User: What is the target, and where does the binder sit?

Advisor: It is an endonuclease/exonuclease/phosphatase domain-containing protein from Artemia franciscana, possibly just one domain of it. The site combines hydrophobic strands with loops carrying basic and aromatic residues. All structures and binding outcomes here are computed predictions, and none comes from an assay.

User: The target sequence is MSQLSKTEQVLREMKQYIIDILALSKMRWKGVGQGTLDHGYVRLYSGEDNHDRAGVGIMMSPAAYRTMIKWTPTNERILFARLAATHTKVSVIVCYAPTNEADDDVKDSFYETLEAVTKDIPKHDALCFVGDLNAKVEADRKYCPEVL

The starting 72-residue minibinder is MPTLTFFTKGDKEGIAKKTTEELKKNYPSLKKALENVTFEVTETTLTVEYDDNISEDDELAFLYTLMEAIKQ

Folding the sequences together gives this model.
Amino acid sequence: MSQLSKTEQVLREMKQYIIDILALSKMRWKGVGQGTLDHGYVRLYSGEDNHDRAGVGIMMSPAAYRTMIKWTPTNERILFARLAATHTKVSVIVCYAPTNEADDDVKDSFYETLEAVTKDIPKHDALCFVGDLNAKVEADRKYCPEVL
Amino acid sequence: MPTLTFFTKGDKEGIAKKTTEELKKNYPSLKKALENVTFEVTETTLTVEYDDNISEDDELAFLYTLMEAIKQ
């Protein structure tokens, strides 16, 4: 099977599951947790205990949630979720990147953590960055990492 | 403002219109807040920015409505 045919199949599966997922930044959900919502929707969140607009979250439809292999509330700026699509695995990283005006230590810590999360992802996974991104992450996202 | 971004090749302008119409119909309290919602469409993404000066229940209703419109 050609690389182009395999790439198209991966993108088709990512479209199916990404559509069922809403990534959120600056959300009011405090702390780290998971909750079942009306109609079987699920929210996952990773935020600070003391601030209600400093975290990341993801809201998943029942279909997307049923495929979830695992999730990791890495910190208030990064949330990881891995889904078992029909023909491939999809790893979604929800990001809330610091602004360019943030302290260098904050920016360095964010990108170091993001790199560590990304390196642990199985290489055959379709990799998907969503959320409030900056230019470096947005460039990768626009081509929906050819990743694999 | 909170920002939502996700990948889709579906009818993003239709999604934005359907979401707005459904929210105005079912959540009249959101009518003024909806004037500040922006939808940004590219070939591969839909990005939504919205005003979070609304109740938590209304925010969840907005997010549910968006998710359902995207699935269609």
């Amino acid at each position: 099977m050609s690389q182009l045919s395999k790439t198209e199949q991966v993108l088709r599966e990512m479209k199916q599951y990404i559509i069922d997922i809403l990534a959120l930044s600056k959300m009011r959900w405090k702390g780290v947790g998971q909750g079942t919502l009306d109609h079987g929707y699920v929210r996952l969140y990773s935020g600070e205990d003391n601030h209600d607009r400093a975290g990341v979250g993801i809201m998943m439809s029942p279909a997307a949630y049923r495929t979830m292999i695992k999730w990791t509330p890495t910190n208030e700026r990064i949330l990881f979720a891995r889904l078992a699509a029909t023909h491939t695995k999809v790893s979604v990283i929800v990001c809330y990147a610091p602004t360019n005006e943030a302290d260098d230590d904050v920016k360095d810590s964010f990108y170091e953590t993001l790199e560590a999360v990304t390196k642990d992802i199985p290489k055959h996974d379709a990799l998907c960055f969503v959320g409030d991104l900056n230019a470096k992450v947005e460039a990768d996202r626009k081509y929906c990492p050819e990743v694999l | 403002m909170p920002t939502l971004t996700f990948f889709t090749k579906g009818d993003k302008e239709g999604i934005a219109k359907k979401t707005t119409e459904e929210l105005k119909k079912n959540y009249p309290s959101l009518k003024k807040a909806l004037e500040n919602v922006t939808f940004e469409v590219t070939e591969t993404t839909l990005t939504v920015e919205y005003d979070d000066n609304i109740s938590e229940d209304d925010e969840l209703a907005f997010l549910y409505t968006l998710m359902e419109a995207i699935k269609q």

How do they meet?

Advisor: The binder's first strand lies against target I18, L22 and L24. Its third helix covers target Y41 and M59 and forms salt bridges with R28 and R43. This is the initial working design, against which binder mutations are compared.

User: What do L4I and E59K do?

Advisor: The design is predicted to bind worse, and it has no reliable placement. Binder L4 originally touches target L24, while E59 pairs with target R28. Lysine would put like charges together, a plausible cause, though isoleucine's different branching may also matter.

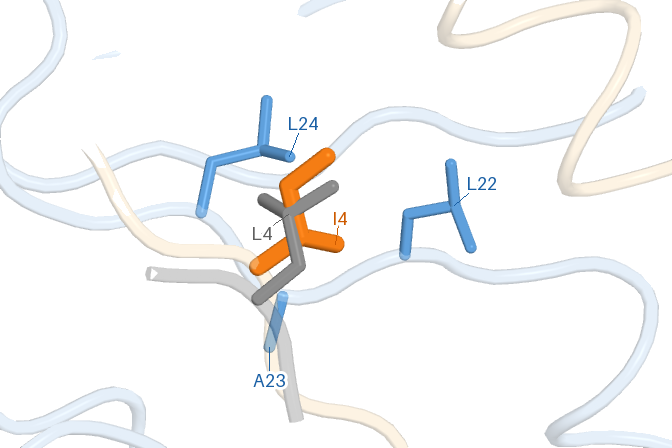
L4I near target L22, A23 and L24, with the old side chain gray, the new one orange and target residues blue. Each close-up shows one of several predicted models, with close polar atoms joined by dashes; the text counts only contacts that most of the models share.

User: What about F7L with D52F?

Advisor: Predicted binding is essentially unchanged, so neither is kept. The binder shifts, and L7 retains target I18 and C128 while trading C144 for V130. Position 52 loses its hydrogen bond to target R28 and salt bridge to R53, making a backbone hydrogen bond with R53 instead. New contacts elsewhere may compensate.

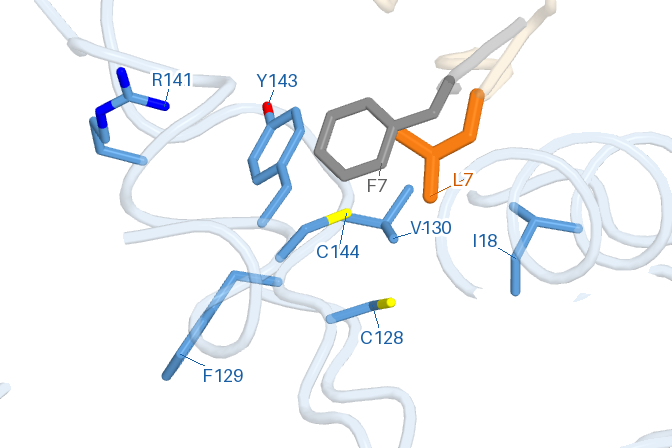
F7L near target I18, C128, V130 and C144.

User: And F7L with M67F?

Advisor: This pair is predicted to be advantageous and enters the working design. In a shifted pose, L7 meets target I21 and V130. F67 keeps methionine's contacts with target D20, L22, Y41 and M59, adding I21 and M60. The ring probably fills this largely hydrophobic patch better, although its effect is not isolated.

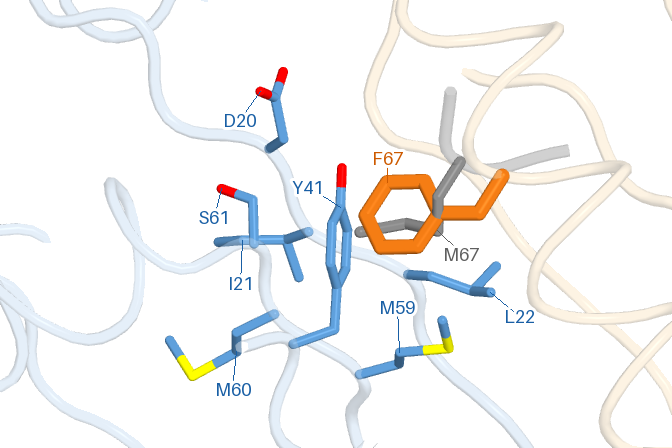
M67F among target I21, L22, Y41, M59 and M60.

User: How do E49I and K71V fare?

Advisor: They are predicted to be harmful. Position 49 loses a faint contact with target K26. V71 touches target I19 and D20 but cannot make lysine's hydrogen bond to Y41. Binder E68's bond to target Y41 and D52's salt bridge to R28 also disappear, so lost polar contacts may contribute.

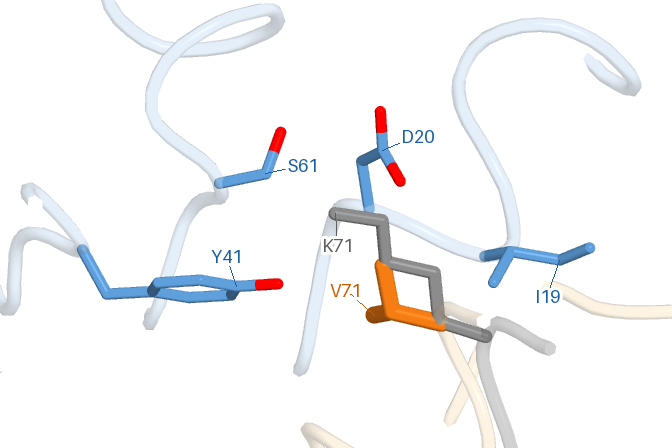
K71V near target I19, D20 and Y41.

User: What happens with F6L, Y64H and E68D?

Advisor: Predicted binding is greatly reduced, and the docking becomes uncertain. In the working design, F6 rests on target L22, Y64 hydrogen-bonds to H39, and E68 to Y41. All the replacements are smaller and may fall short of these partners.

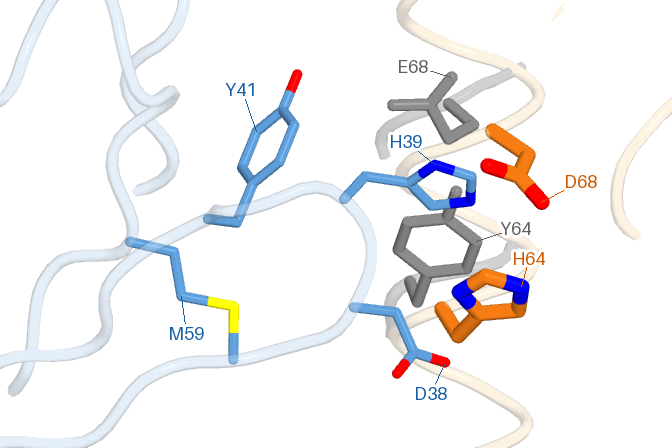
Y64H and E68D near target H39 and Y41.

User: Next, L7G, E43F and E59K?

Advisor: The design scores far below the working design, with no dependable pose. Glycine removes the side chain touching target I21 and V130, and lysine again reverses the charge facing target R28. Either could be costly, whereas binder E43 has no lasting contact to lose.

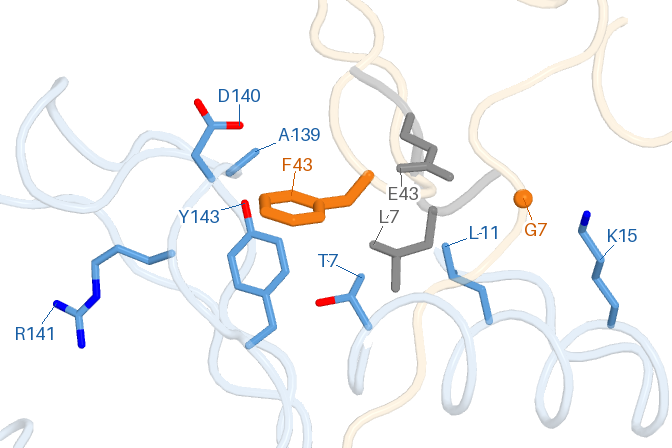
L7G and E43F laid onto the earlier design's pose, with target residues including R141 and Y143.

User: What about P2Y, L4F and T5Y?

Advisor: These are predicted to be very damaging, leaving the binding mode unresolved. The original residues touch target M27, L24 and V130 respectively, and T5 pairs its backbone with target A23. Bulky rings may crowd that strand pairing.

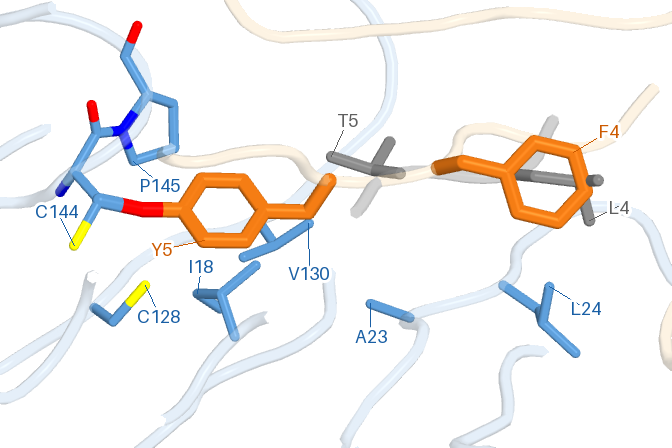
T5Y and L4F near target A23, L24 and V130.

User: And P2A with F67M?

Advisor: The design is predicted to bind much worse and cannot be placed with confidence. It gives up the proline against target M27 and the ring against L22, Y41 and M59. That fits a benefit from F67, but P2A could share the blame.

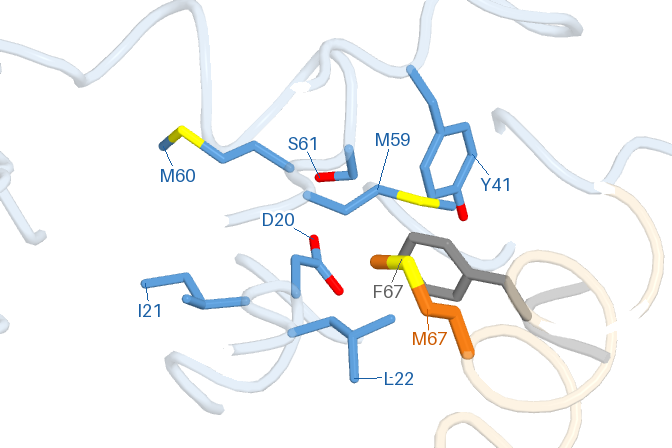
F67M near target L22, Y41 and M59.

User: How do T45I, T47I and Y64V do?

Advisor: Predicted binding is improved, and all are carried forward. V64 gives up tyrosine's hydrogen bond to target H39 and nestles against L37, Y41 and M59, while binder L60 gains target R43. A compact hydrophobic residue seems to suit this spot, despite polar contacts lost elsewhere. The isoleucines make no steady target contact but could stabilize their own strand.

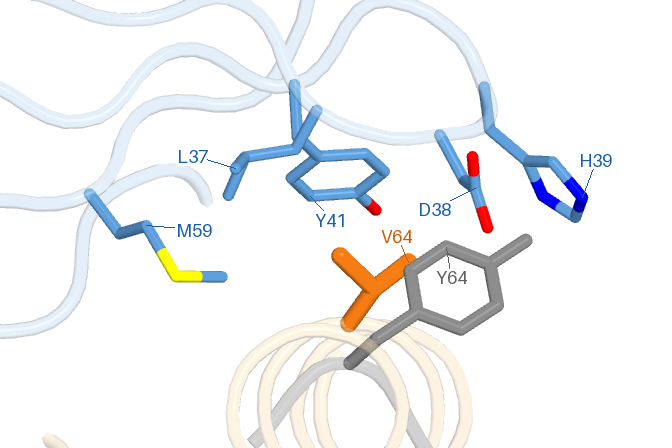
Y64V near target L37, H39, Y41 and M59.

User: What do D11S and T44N do?

Advisor: They are predicted to be helpful and join the working design. Neither new residue consistently touches the target, and T44's contact with target E146 goes. Binder K9 gains target I19 as F67 loses I19 and M60. These contacts do not clearly explain the gain.

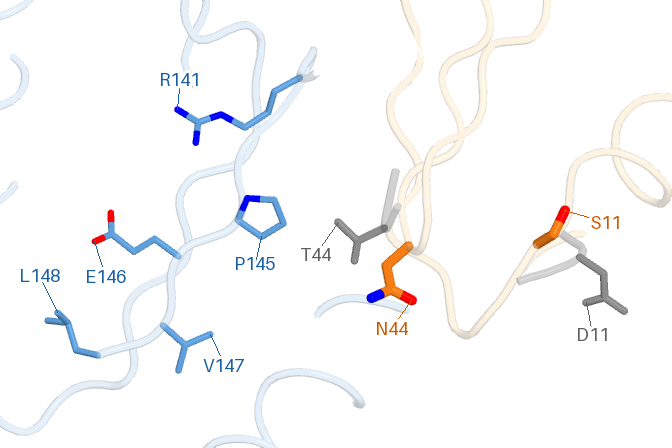
T44N and D11S, with target P145, E146 and V147.

User: What about E59Q, L60M and L63I?

Advisor: Predicted binding is sharply reduced, and no trustworthy pose emerges. Glutamine removes the charge paired with target R28. Both leucines lie against target W29, with L60 also reaching L37 and L63 reaching M59, so reshaping them may spoil the fit.

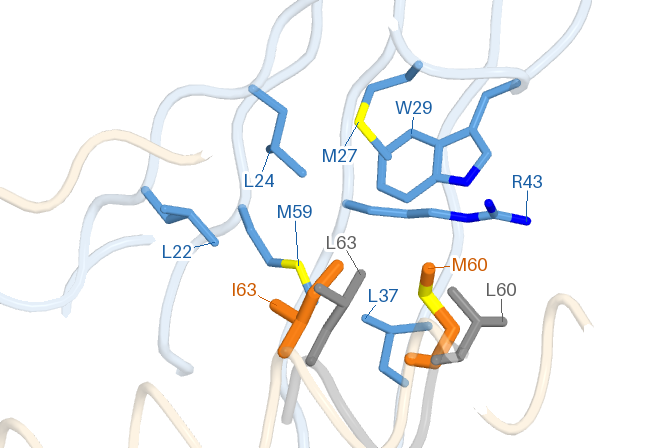
L60M and L63I near target W29, L37 and M59.

User: And E59F with F67N?

Advisor: This design is predicted to bind far worse, with its placement uncertain. Phenylalanine cannot form E59's salt bridge with target R28, and small, polar asparagine seems a poor substitute for the ring against target L22 and M59.

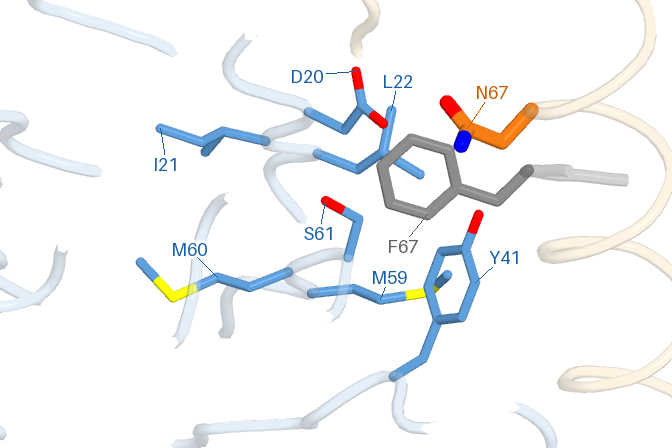
F67N near target L22, Y41 and M59.

User: How do L4R and E40I fare?

Advisor: Together they are predicted to be highly damaging, and the complex is poorly defined. Binder E40 has no steady target contact, so suspicion falls on replacing the leucine against hydrophobic target L24 with a charged residue.

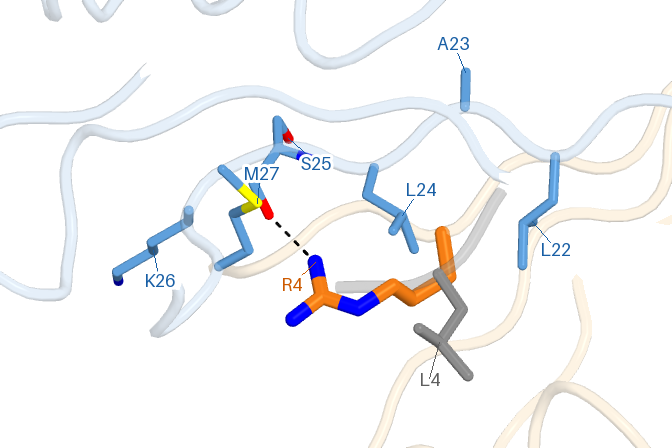
L4R near target L22, L24 and M27.

User: What happens with P2A and F67W?

Advisor: The design scores far below the working design. W67 keeps the ring's contacts, reaches target M60 and hydrogen-bonds to the backbone of I19. However, A2 only grazes target M27, binder E56 loses target R28 and W29, and E59 loses its salt bridge. The larger ring may displace the helix, or the missing proline may matter, since both P2A designs fare badly.

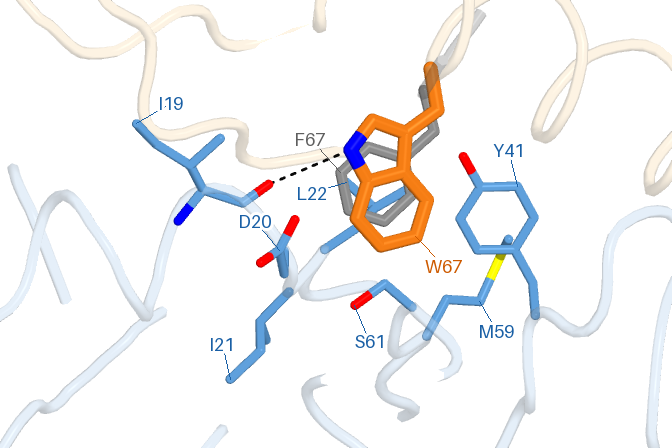
F67W near target I19, L22, Y41 and M59.

User: What about T3E and E40T?

Advisor: They are predicted to be tolerated, with no real change, and are not kept. E3 preserves the backbone hydrogen bond to target S25, which needs no particular side chain, despite sitting near the like charge of target D132. Position 40 stays clear of the target.

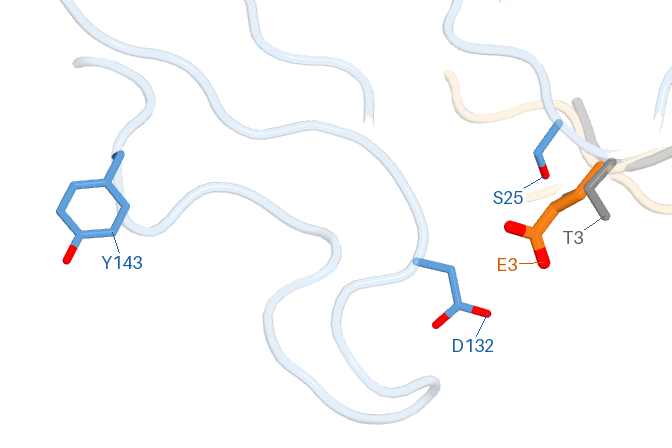
T3E near target S25 and D132.

User: And T8I with V41E?

Advisor: This design is predicted to bind better and becomes the working design. I8 brushes target I19, where T8 has no steady contact, and binder position 41 stays off the interface. So light a hydrophobic touch leaves the gain largely unexplained.

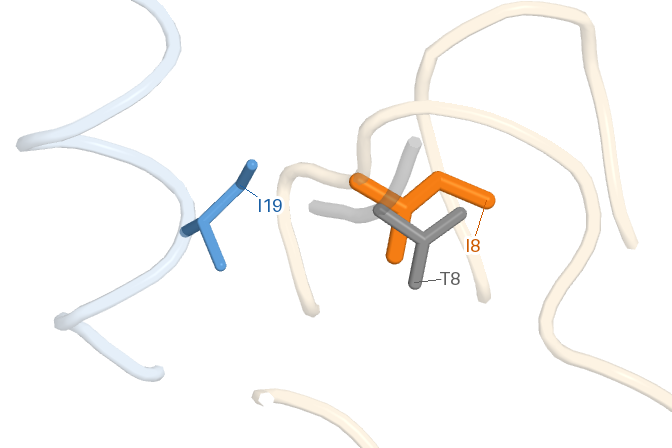
T8I beside target I19.

User: What do D52T, E56A and F67H do?

Advisor: They are predicted to be very harmful. T52 still touches target R53 but loses that salt bridge and the hydrogen bond to R28. A56 loses the bonds to target W29 and R43. H67 hydrogen-bonds to target Y41 and the I19 backbone but leaves L22, M59 and M60. The new bonds apparently cannot replace the lost charge pairs and hydrophobic cover.

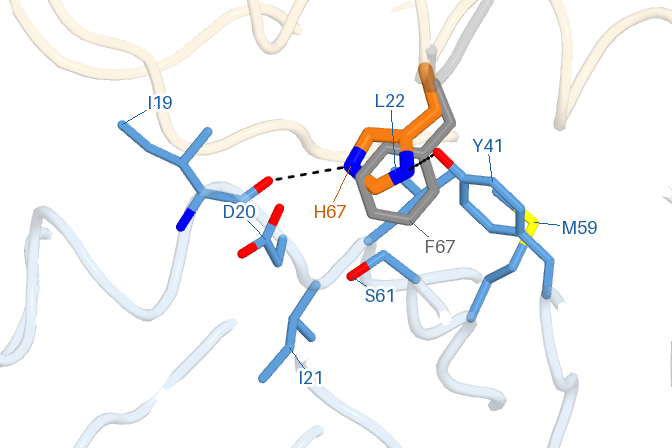
F67H near target I19, L22, Y41 and M59.

User: Which design is best overall?

Advisor: The one carrying F7L, T8I, D11S, V41E, T44N, T45I, T47I, Y64V and M67F. It is predicted to bind far better than the start, with a confidently modelled interface.

Its sequence is MPTLTFLIKGSKEGIAKKTTEELKKNYPSLKKALENVTFEETENILIVEYDDNISEDDELAFLVTLFEAIKQ

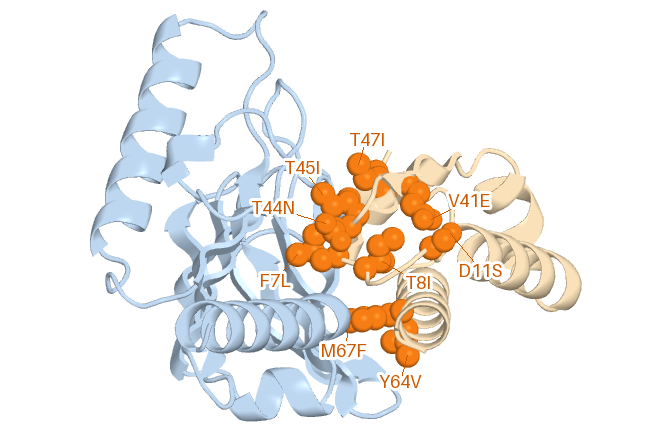
The final complex, with the target pale blue, the binder pale orange and side chains differing from the start as orange spheres.

User: So what does this target want from a binder?

Advisor: The predictions favor a paired strand beside a helix with a hydrophobic face, though mutations made in groups leave individual roles inferred. On the strand, binder T3 and T5 make backbone hydrogen bonds with target S25 and A23. Hydrophobic P2, L4, F6 and L7 cover target M27, L24, L22 and V130 respectively.

On the helix, they favor phenylalanine at 67 against target L22, Y41 and M59, compact valine at 64 against L37, and leucines at 60 and 63 against W29. Acidic binder D52, E56 and E59 complement target R53, R43 and R28 respectively.

They disfavor designs that remove or reverse the charge at 59, replace F67 with smaller, polar or larger residues, lose P2, or put charge or extra bulk at position 4.